Edits to a minibinder against an Aquilegia coerulea ribonuclease H1 N-terminal domain-containing protein

Target sequence: MDKKDNKYAVYRGRNPGVYDSWLKAKQQVDKYPRNCYEKLDPVTGKSPSKPYVVHRGREPGVYDSWRRTHPQVVGHPNASYEKAKSFDDAHGN

Starting binder sequence: LPKELRGLSEEDVEDFEDFLDNINNDVEENIRRMSLRDAVDYGRRRFRRHYAGKKHLSRSTKRRLFNLLSREVTDFWAWAKFNAQ

Structure prediction before any mutation:
């Protein structure tokens, strides 16, 4: 435990940017409409690759991050999405 | 800056931020087996240990930090549950 390499990227919030603690990032997104943020991968320092399936949204399909999924579902009536177990599962493989 | 941290030195603010992130790292690492109650109880136990010897902080200040910690661990747990693999 104990590291100071936690990073959070705020894409939509009061002041978009990268923050080095949960509390700093939280100040940017708490009660901010349609906020978008994520914890960066502590090894790569970049957006983590995670499979999301959008069943109903602006453009249904498979996405590789919350950042790319967010504009498809947030603010879209009757949106439906889920995090898949793997990219193969998300694609029906 | 949360109101609970107003009036604290920069050193004390940074110490709280680092402490919270360490708790949140442990919660995230164990998210699949931790209920919300488990996560908050863990954070509270660690808080009592971490702050026990900090005599420069008043009892009132420690109570405010304790309540802030509980709220932030709750919010982090909810975020981590959404993002767990």
């Amino acid at each position: 435990m104990d590291k100071k390499d936690n990073k959070y990227a705020v894409y939509r919030g009061r002041n978009p940017g990268v923050y080095d603690s949960w509390l700093k990032a939280k100040q940017q997104v708490d009660k901010y409409p349609r906020n978008c943020y994520e914890k960066l991968d502590p090894v790569t320092g970049k957006s983590p690759s995670k499979p999301y399936v959008v069943h109903r949204g602006r453009e249904p399909g498979v996405y590789d991050s919350w950042r790319r999924t967010h504009p498809q579902v947030v603010g879209h009536p009757n949106a439906s999405y889920e995090k898949a177990k793997s990219f193969d599962d998300a694609h029906g493989n | 800056l949360p109101k609970e941290l107003r009036g604290l030195s920069e050193e004390d603010v940074e110490d709280f931020e680092d402490f919270l992130d360490n708790i949140n790292n442990d919660v995230e690492e164990n998210i699949r087996r931790m209920s919300l109650r488990d996560a908050v109880d863990y954070g509270r136990r660690r808080f009592r240990r971490h702050y026990a010897g900090k005599k420069h902080l008043s009892r009132s200040t420690k109570r405010r930090l304790f309540n802030l910690l509980s709220r932030e661990v709750t919010d982090f747990w909810a975020w981590a549950k959404f993002n767990a693999q």

All structures and effects on binding reported here were computed, and none was measured experimentally.

(1) E28Q changed a helix 1 glutamate that packed against target Lys39 and formed a salt bridge with it. The mutant ranked lower than the reference, initially the starting design. Gln28 still hydrogen-bonded to Lys39, but a neutral amide probably could not replace the charge attraction.

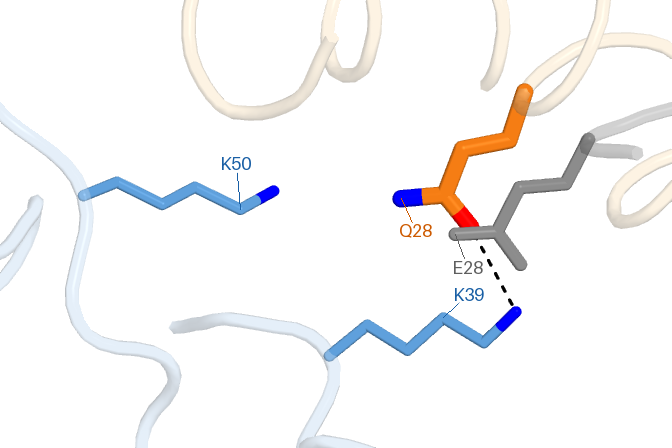
E28Q is shown with target Lys39 and Lys50, with the old side chain gray, the new one orange and target residues blue, as in all close-ups. Dashes in these pictures mark polar contacts in a single prediction; the text counts only contacts that most of the models share.

(2) N25F+D75E replaced Asn25 in helix 1, hydrogen-bonded to target Asn6 and Lys39, and Asp75 in helix 3, salt-bridged to target Lys26. The pair was predicted to be severely damaging. Phe25 lost the hydrogen bonds and only grazed the target, while Glu75 kept its bridge but approached the like-charged target Asp30. Either edit could have contributed.

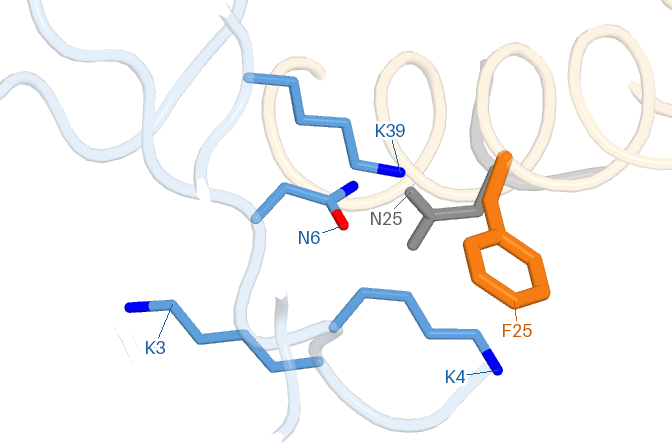
N25F is shown with target Lys3, Lys4, Asn6 and Lys39.

(3) E28A removed the carboxylate paired with target Lys39. This mutant was inferior by the score. Ala28 made no stable contact, again suggesting that the negative charge mattered.

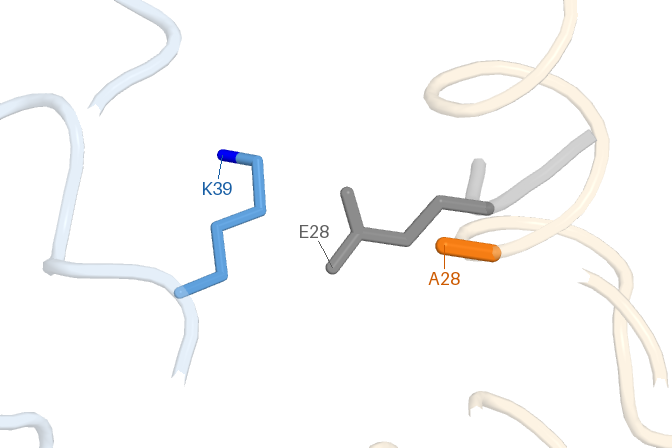
E28A is shown with target Lys39.

(4) E17W+W79D altered Glu17 in helix 1, salt-bridged to target Lys24, and Trp79 in helix 3, which lay against target Trp22, Tyr37, Glu38 and Lys39. The mutant ranked far lower. It could not be placed reliably on the target, and the loss of a charge pair could not be separated from that of an aromatic ring.

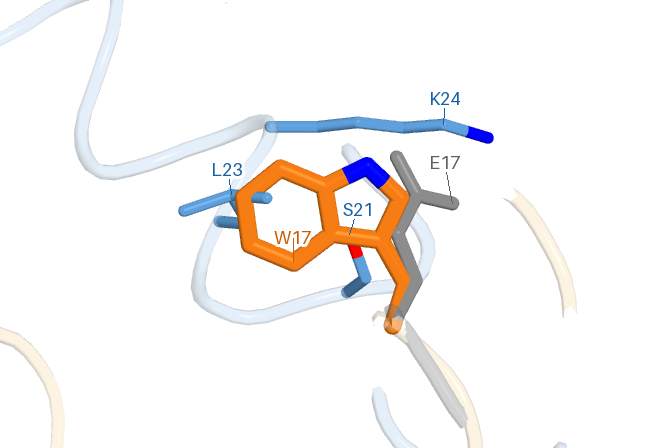
E17W is shown with target Ser21, Leu23 and Lys24, with the mutant overlaid on the earlier design's pose.

(5) L20Y enlarged a helix 1 leucine that rested on target Leu23. The edit was predicted to be highly damaging. Tyr20 contacted target Trp22 and Leu23, but binder Glu17 lost its salt bridge and binder Asp21 its hydrogen bond to the target Trp22 backbone. The bulky ring may have displaced these neighbors.

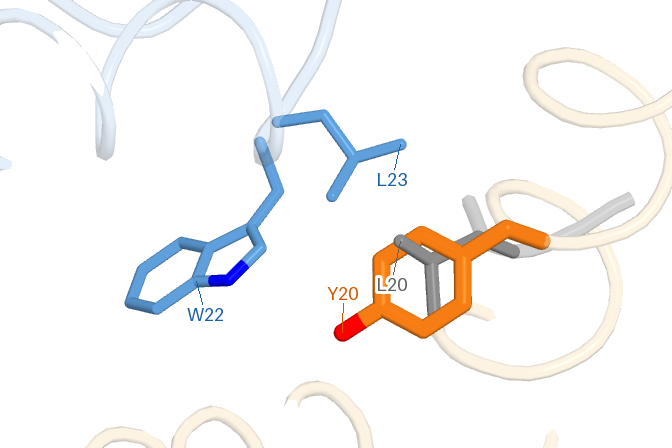
L20Y is shown with target Trp22 and Leu23.

(6) L1R+Y42L changed the binder's first residue, which brushed target Gln27, and a helix 2 tyrosine with no stable target contact. Both were predicted to be tolerated together, leaving the rank about level and the reference in place. Arg1 and Leu42 remained as peripheral as their predecessors.

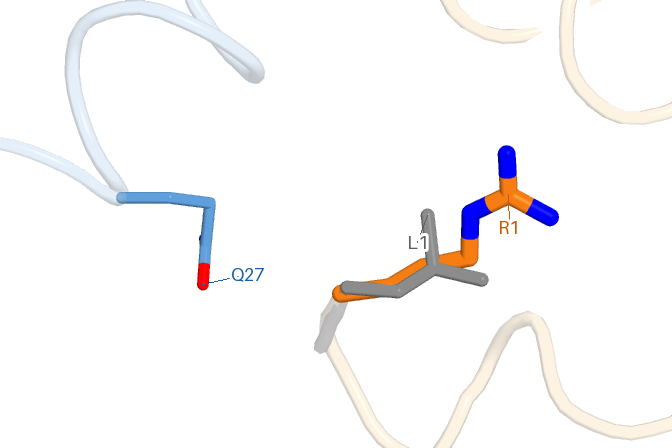
L1R is shown with target Gln27.

(7) L5M replaced a loop leucine in marginal contact with target Leu23. The rank was essentially unchanged, and the reference was retained. Met5, also hydrophobic, touched Leu23 just as lightly.

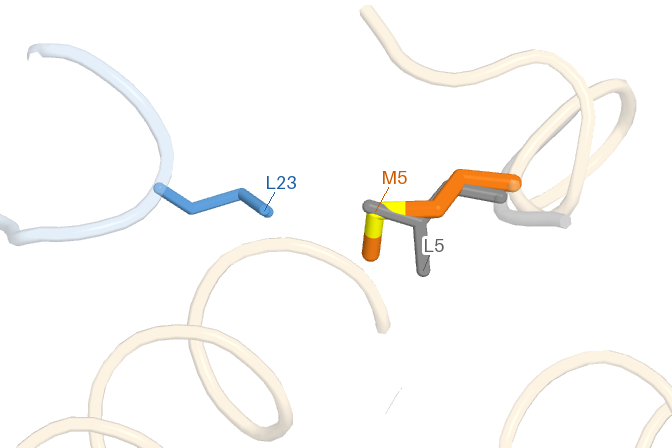
L5M is shown with target Leu23.

(8) L1W+E28Q edited Leu1, at the fringe of target Gln27, and Glu28, the partner of target Lys39. The mutant ranked lower. Trp1 packed against target Leu23 and Gln27 and made a backbone hydrogen bond to the latter, while binder Leu20 lost contact with Leu23. The new contacts apparently did not offset E28Q, which had lowered the rank on its own.

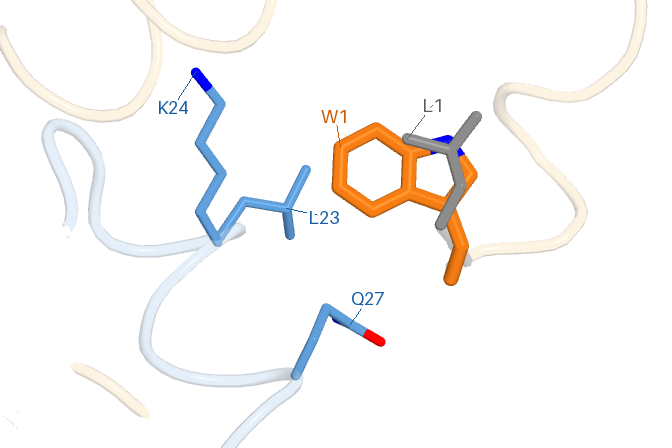
L1W is shown with target Leu23, Lys24 and Gln27.

(9) D18W+D26N replaced two helix 1 aspartates, neither in steady contact with the target. The mutant was comparable to the reference by the score and was not adopted. Trp18 only skimmed target Met1 and Asn26 stayed clear, so the interface probably changed little.

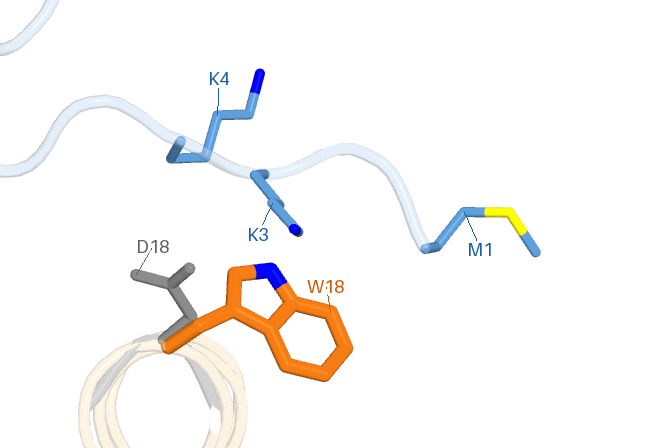
D18W is shown with target Met1, Lys3 and Lys4.

(10) N25A removed the amide that hydrogen-bonded to target Asn6 and Lys39. This edit was predicted to be damaging. Ala25 merely packed against target Lys4, and binder Asp21 also lost its bond to Asn6, suggesting that position 25 supported a polar network.

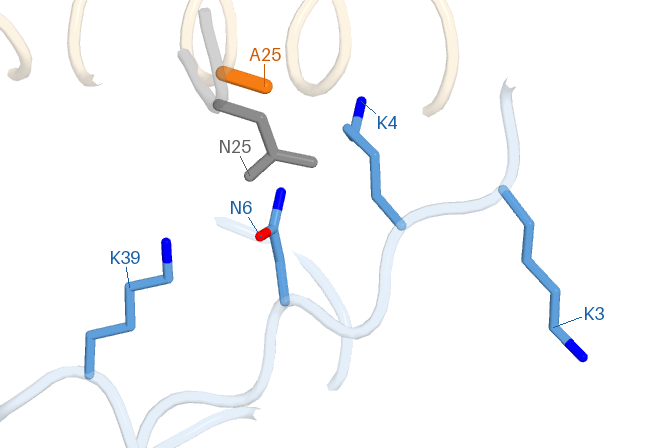
N25A is shown with target Lys3, Lys4, Asn6 and Lys39.

(11) W79Y changed the ring lying against target Trp22, Tyr37, Glu38 and Lys39. The mutant ranked higher and became the reference. Tyr79 preserved that packing and added a hydrogen bond to the Lys39 backbone, while binder Asp21 gained one to target Tyr8. Tyrosine probably suited the site by combining an aromatic face with a well-placed hydroxyl.

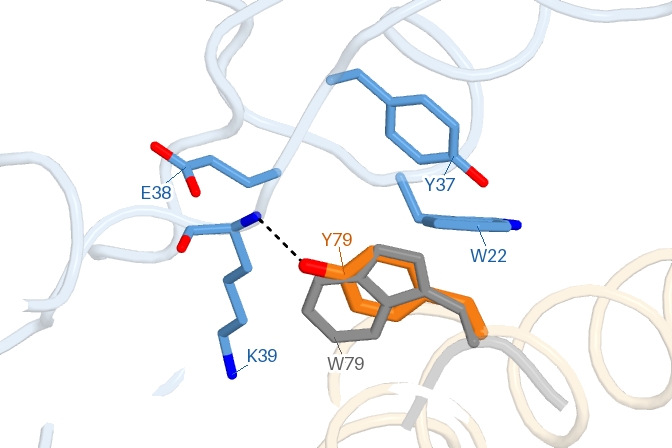
W79Y is shown with target Trp22, Tyr37, Glu38 and Lys39.

(12) N22D+E28P altered binder Asn22, which grazed target Lys3, and Glu28, salt-bridged to target Lys39. By the score, the mutant was far inferior. Neither new residue held a target contact, and binder Asp21 lost its bonds to target Asn6 and Tyr8. Proline removed the charge and may have distorted helix 1, although its effect was not isolated.

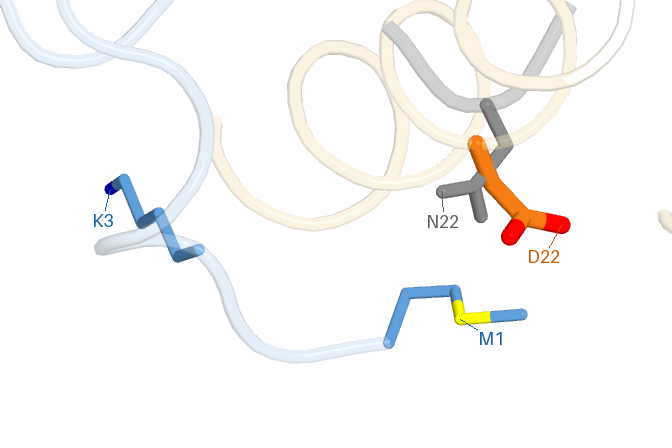
N22D is shown with target Met1 and Lys3.

(13) N24D placed a charge at a helix 1 position that lightly touched target Trp22. The mutant ranked far lower. No dependable complex was predicted, which so slight an original contact did not explain. A carboxylate may have been poorly accommodated beside the indole.

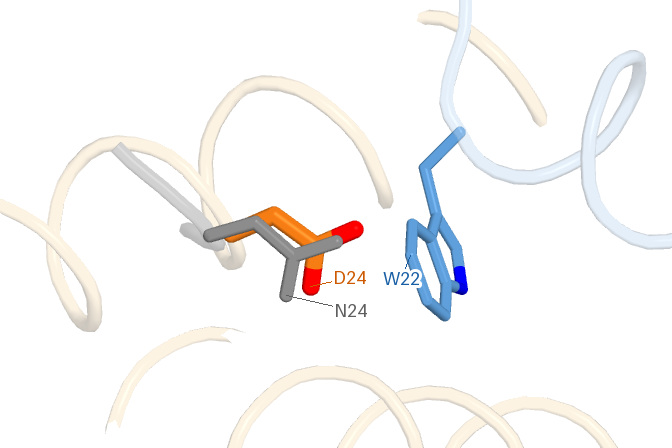
N24D is shown with target Trp22.

(14) Y79H shortened the residue that packed on target Trp22 and Tyr37 to Lys39 and bonded to the Lys39 backbone. The predicted damage was large. His79 retained only the Trp22 contact, so the smaller, more polar ring probably could not span the site.

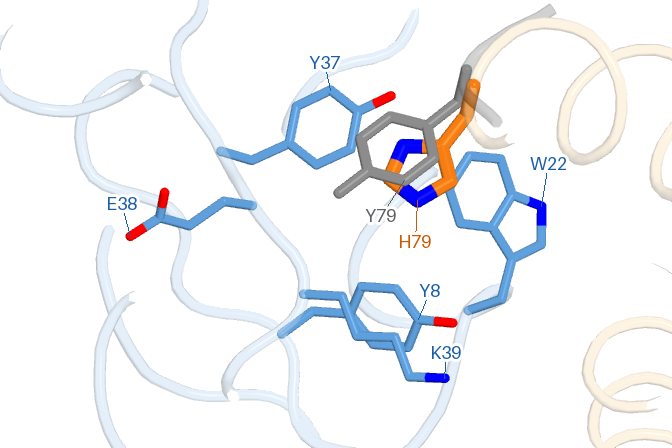
Y79H is shown with target Tyr8, Trp22, Tyr37, Glu38 and Lys39.

(15) F16L replaced a helix 1 ring that packed against target Leu23. The edit was predicted to be tolerated, without displacing the reference. Leu16 scarcely reached Leu23, but binder Leu68 now packed there, perhaps compensating.

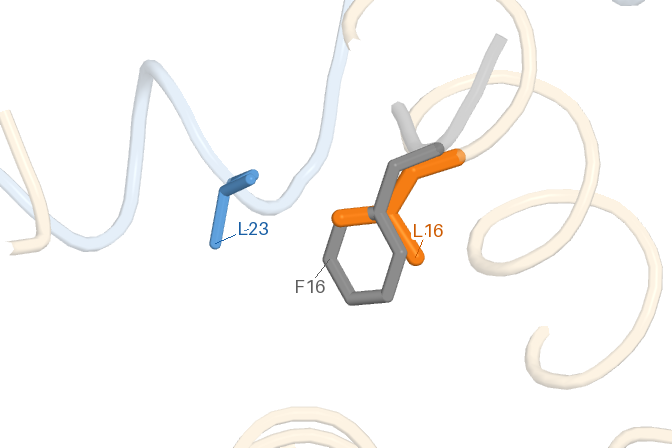
F16L is shown with target Leu23.

(16) N22S+E28F changed binder Asn22, marginally touching target Lys3, and Glu28, paired with target Lys39. The reference was superior by the score. Ser22 made no steady contact and Phe28 packed against Lys39. As with the other edits at position 28, loss of the salt bridge was a plausible cause.

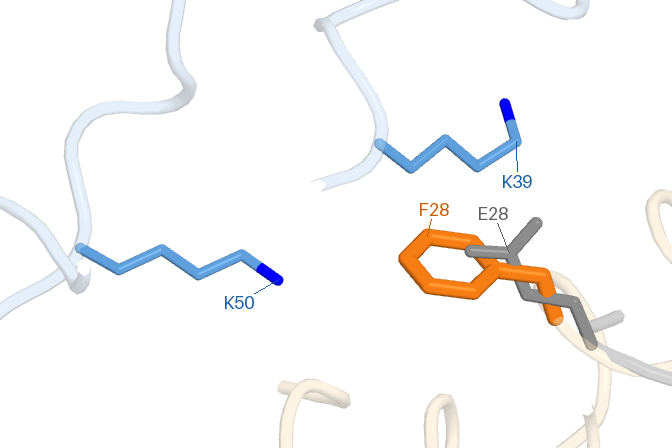
E28F is shown with target Lys39 and Lys50.

(17) D18N+H50Y edited Asp18 in helix 1 and His50 in helix 2, both without stable target contacts. The pair was predicted to be advantageous, and the mutant became the reference. Both new residues packed on target Met1 and hydrogen-bonded to its backbone, and Asn18 also contacted target Asp2 and Lys3. Binder Phe19 and Asn22 joined the packing on Met1. Engagement of the target's N-terminus probably explained the gain, though neither edit was tested alone.

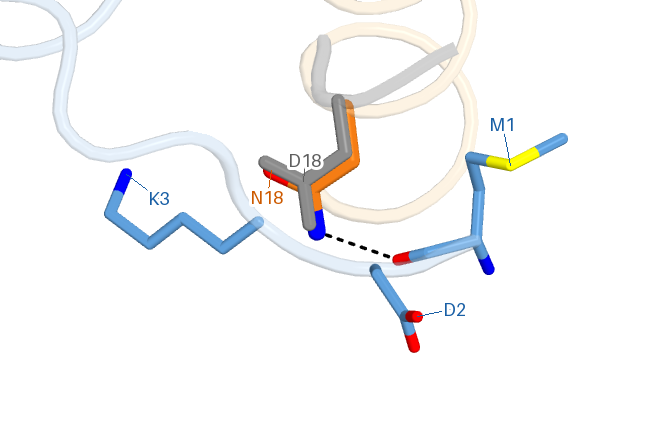
D18N is shown with target Met1, Asp2 and Lys3.

(18) F82R+Q85D replaced Phe82 in helix 3, packed against target Trp66 and Tyr81, and the terminal Gln85, which brushed target Lys83. The mutant ranked about level, so the reference stood. Arg82 only grazed target Tyr37 and Lys83, Asp85 remained marginal, and binder Asn18 lost its contacts with target Met1. The contacts did not explain why these losses cost so little.

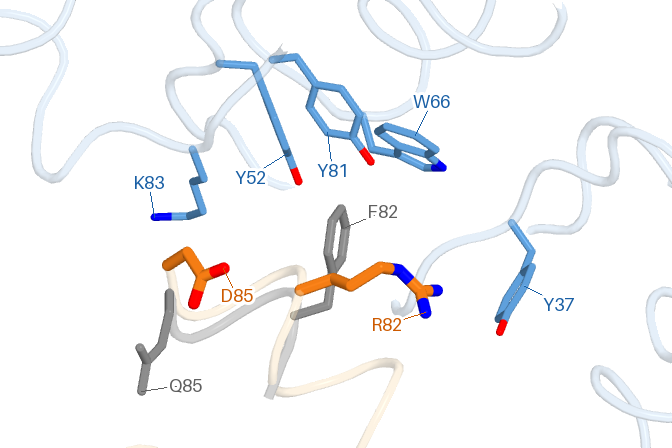
F82R and Q85D are shown with target Tyr37, Tyr52, Trp66, Tyr81 and Lys83.

(19) N25D+N83M changed Asn25, hydrogen-bonded to target Asn6, and Asn83 in helix 3, which made backbone hydrogen bonds with target Lys50 and Lys83. The mutant was superior by the score and became the reference. Asp25 kept the Asn6 bond and formed salt bridges with target Lys4 and Lys39. Met83 packed on target Trp66 and retained the Lys83 bond, while binder Asn18 shifted from target Met1 to the backbone of Asp2 and Lys4. Charge pairing, hydrophobic packing or both could have accounted for the gain.

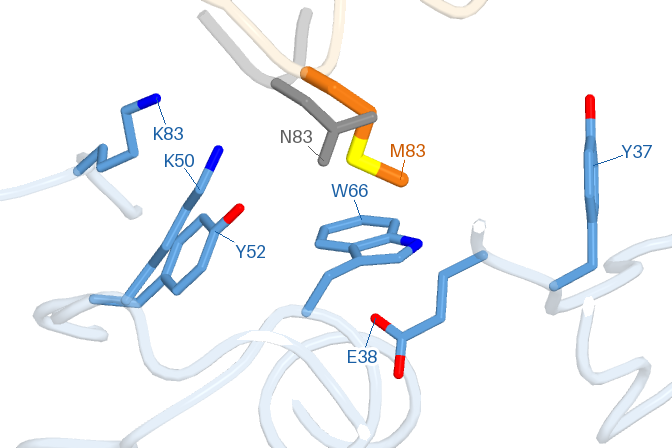
N83M is shown with target Tyr37, Glu38, Lys50, Tyr52, Trp66 and Lys83.

The best design, D18N+N25D+H50Y+W79Y+N83M, ranked far higher than the starting binder, and its interface was predicted with confidence.

Final binder sequence: LPKELRGLSEEDVEDFENFLDNINDDVEENIRRMSLRDAVDYGRRRFRRYYAGKKHLSRSTKRRLFNLLSREVTDFWAYAKFMAQ

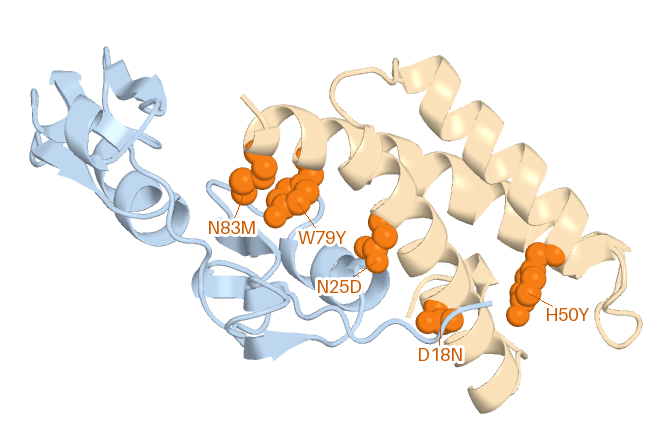
The final complex is shown with the target pale blue, the binder pale orange and side chains that differ from the start as orange spheres.

Overall, the predictions favored acidic binder residues facing the target's lysines. The evidence was clearest for Glu28 opposite Lys39, while Asp25 reached Lys4 and Lys39 in a paired edit. The salt bridges from Glu17 to target Lys24, and from Glu72 and Asp75 to target Lys26, persisted but were not tested individually.

At binder position 79, tyrosine was preferred, covering target Trp22, Tyr37 and Glu38 while bonding to the Lys39 backbone. Binder Leu20 and Phe76 supplied further hydrophobic packing on Trp22, with Leu20 also covering target Leu23. At the edges, the favored pairs placed Asn18 and Tyr50 against the target's N-terminus and Met83 against target Trp66.

The predictions argued against removing the charge at binder position 28, a nonpolar residue at 25, a bulky ring at 20, aspartate at 24 and histidine at 79.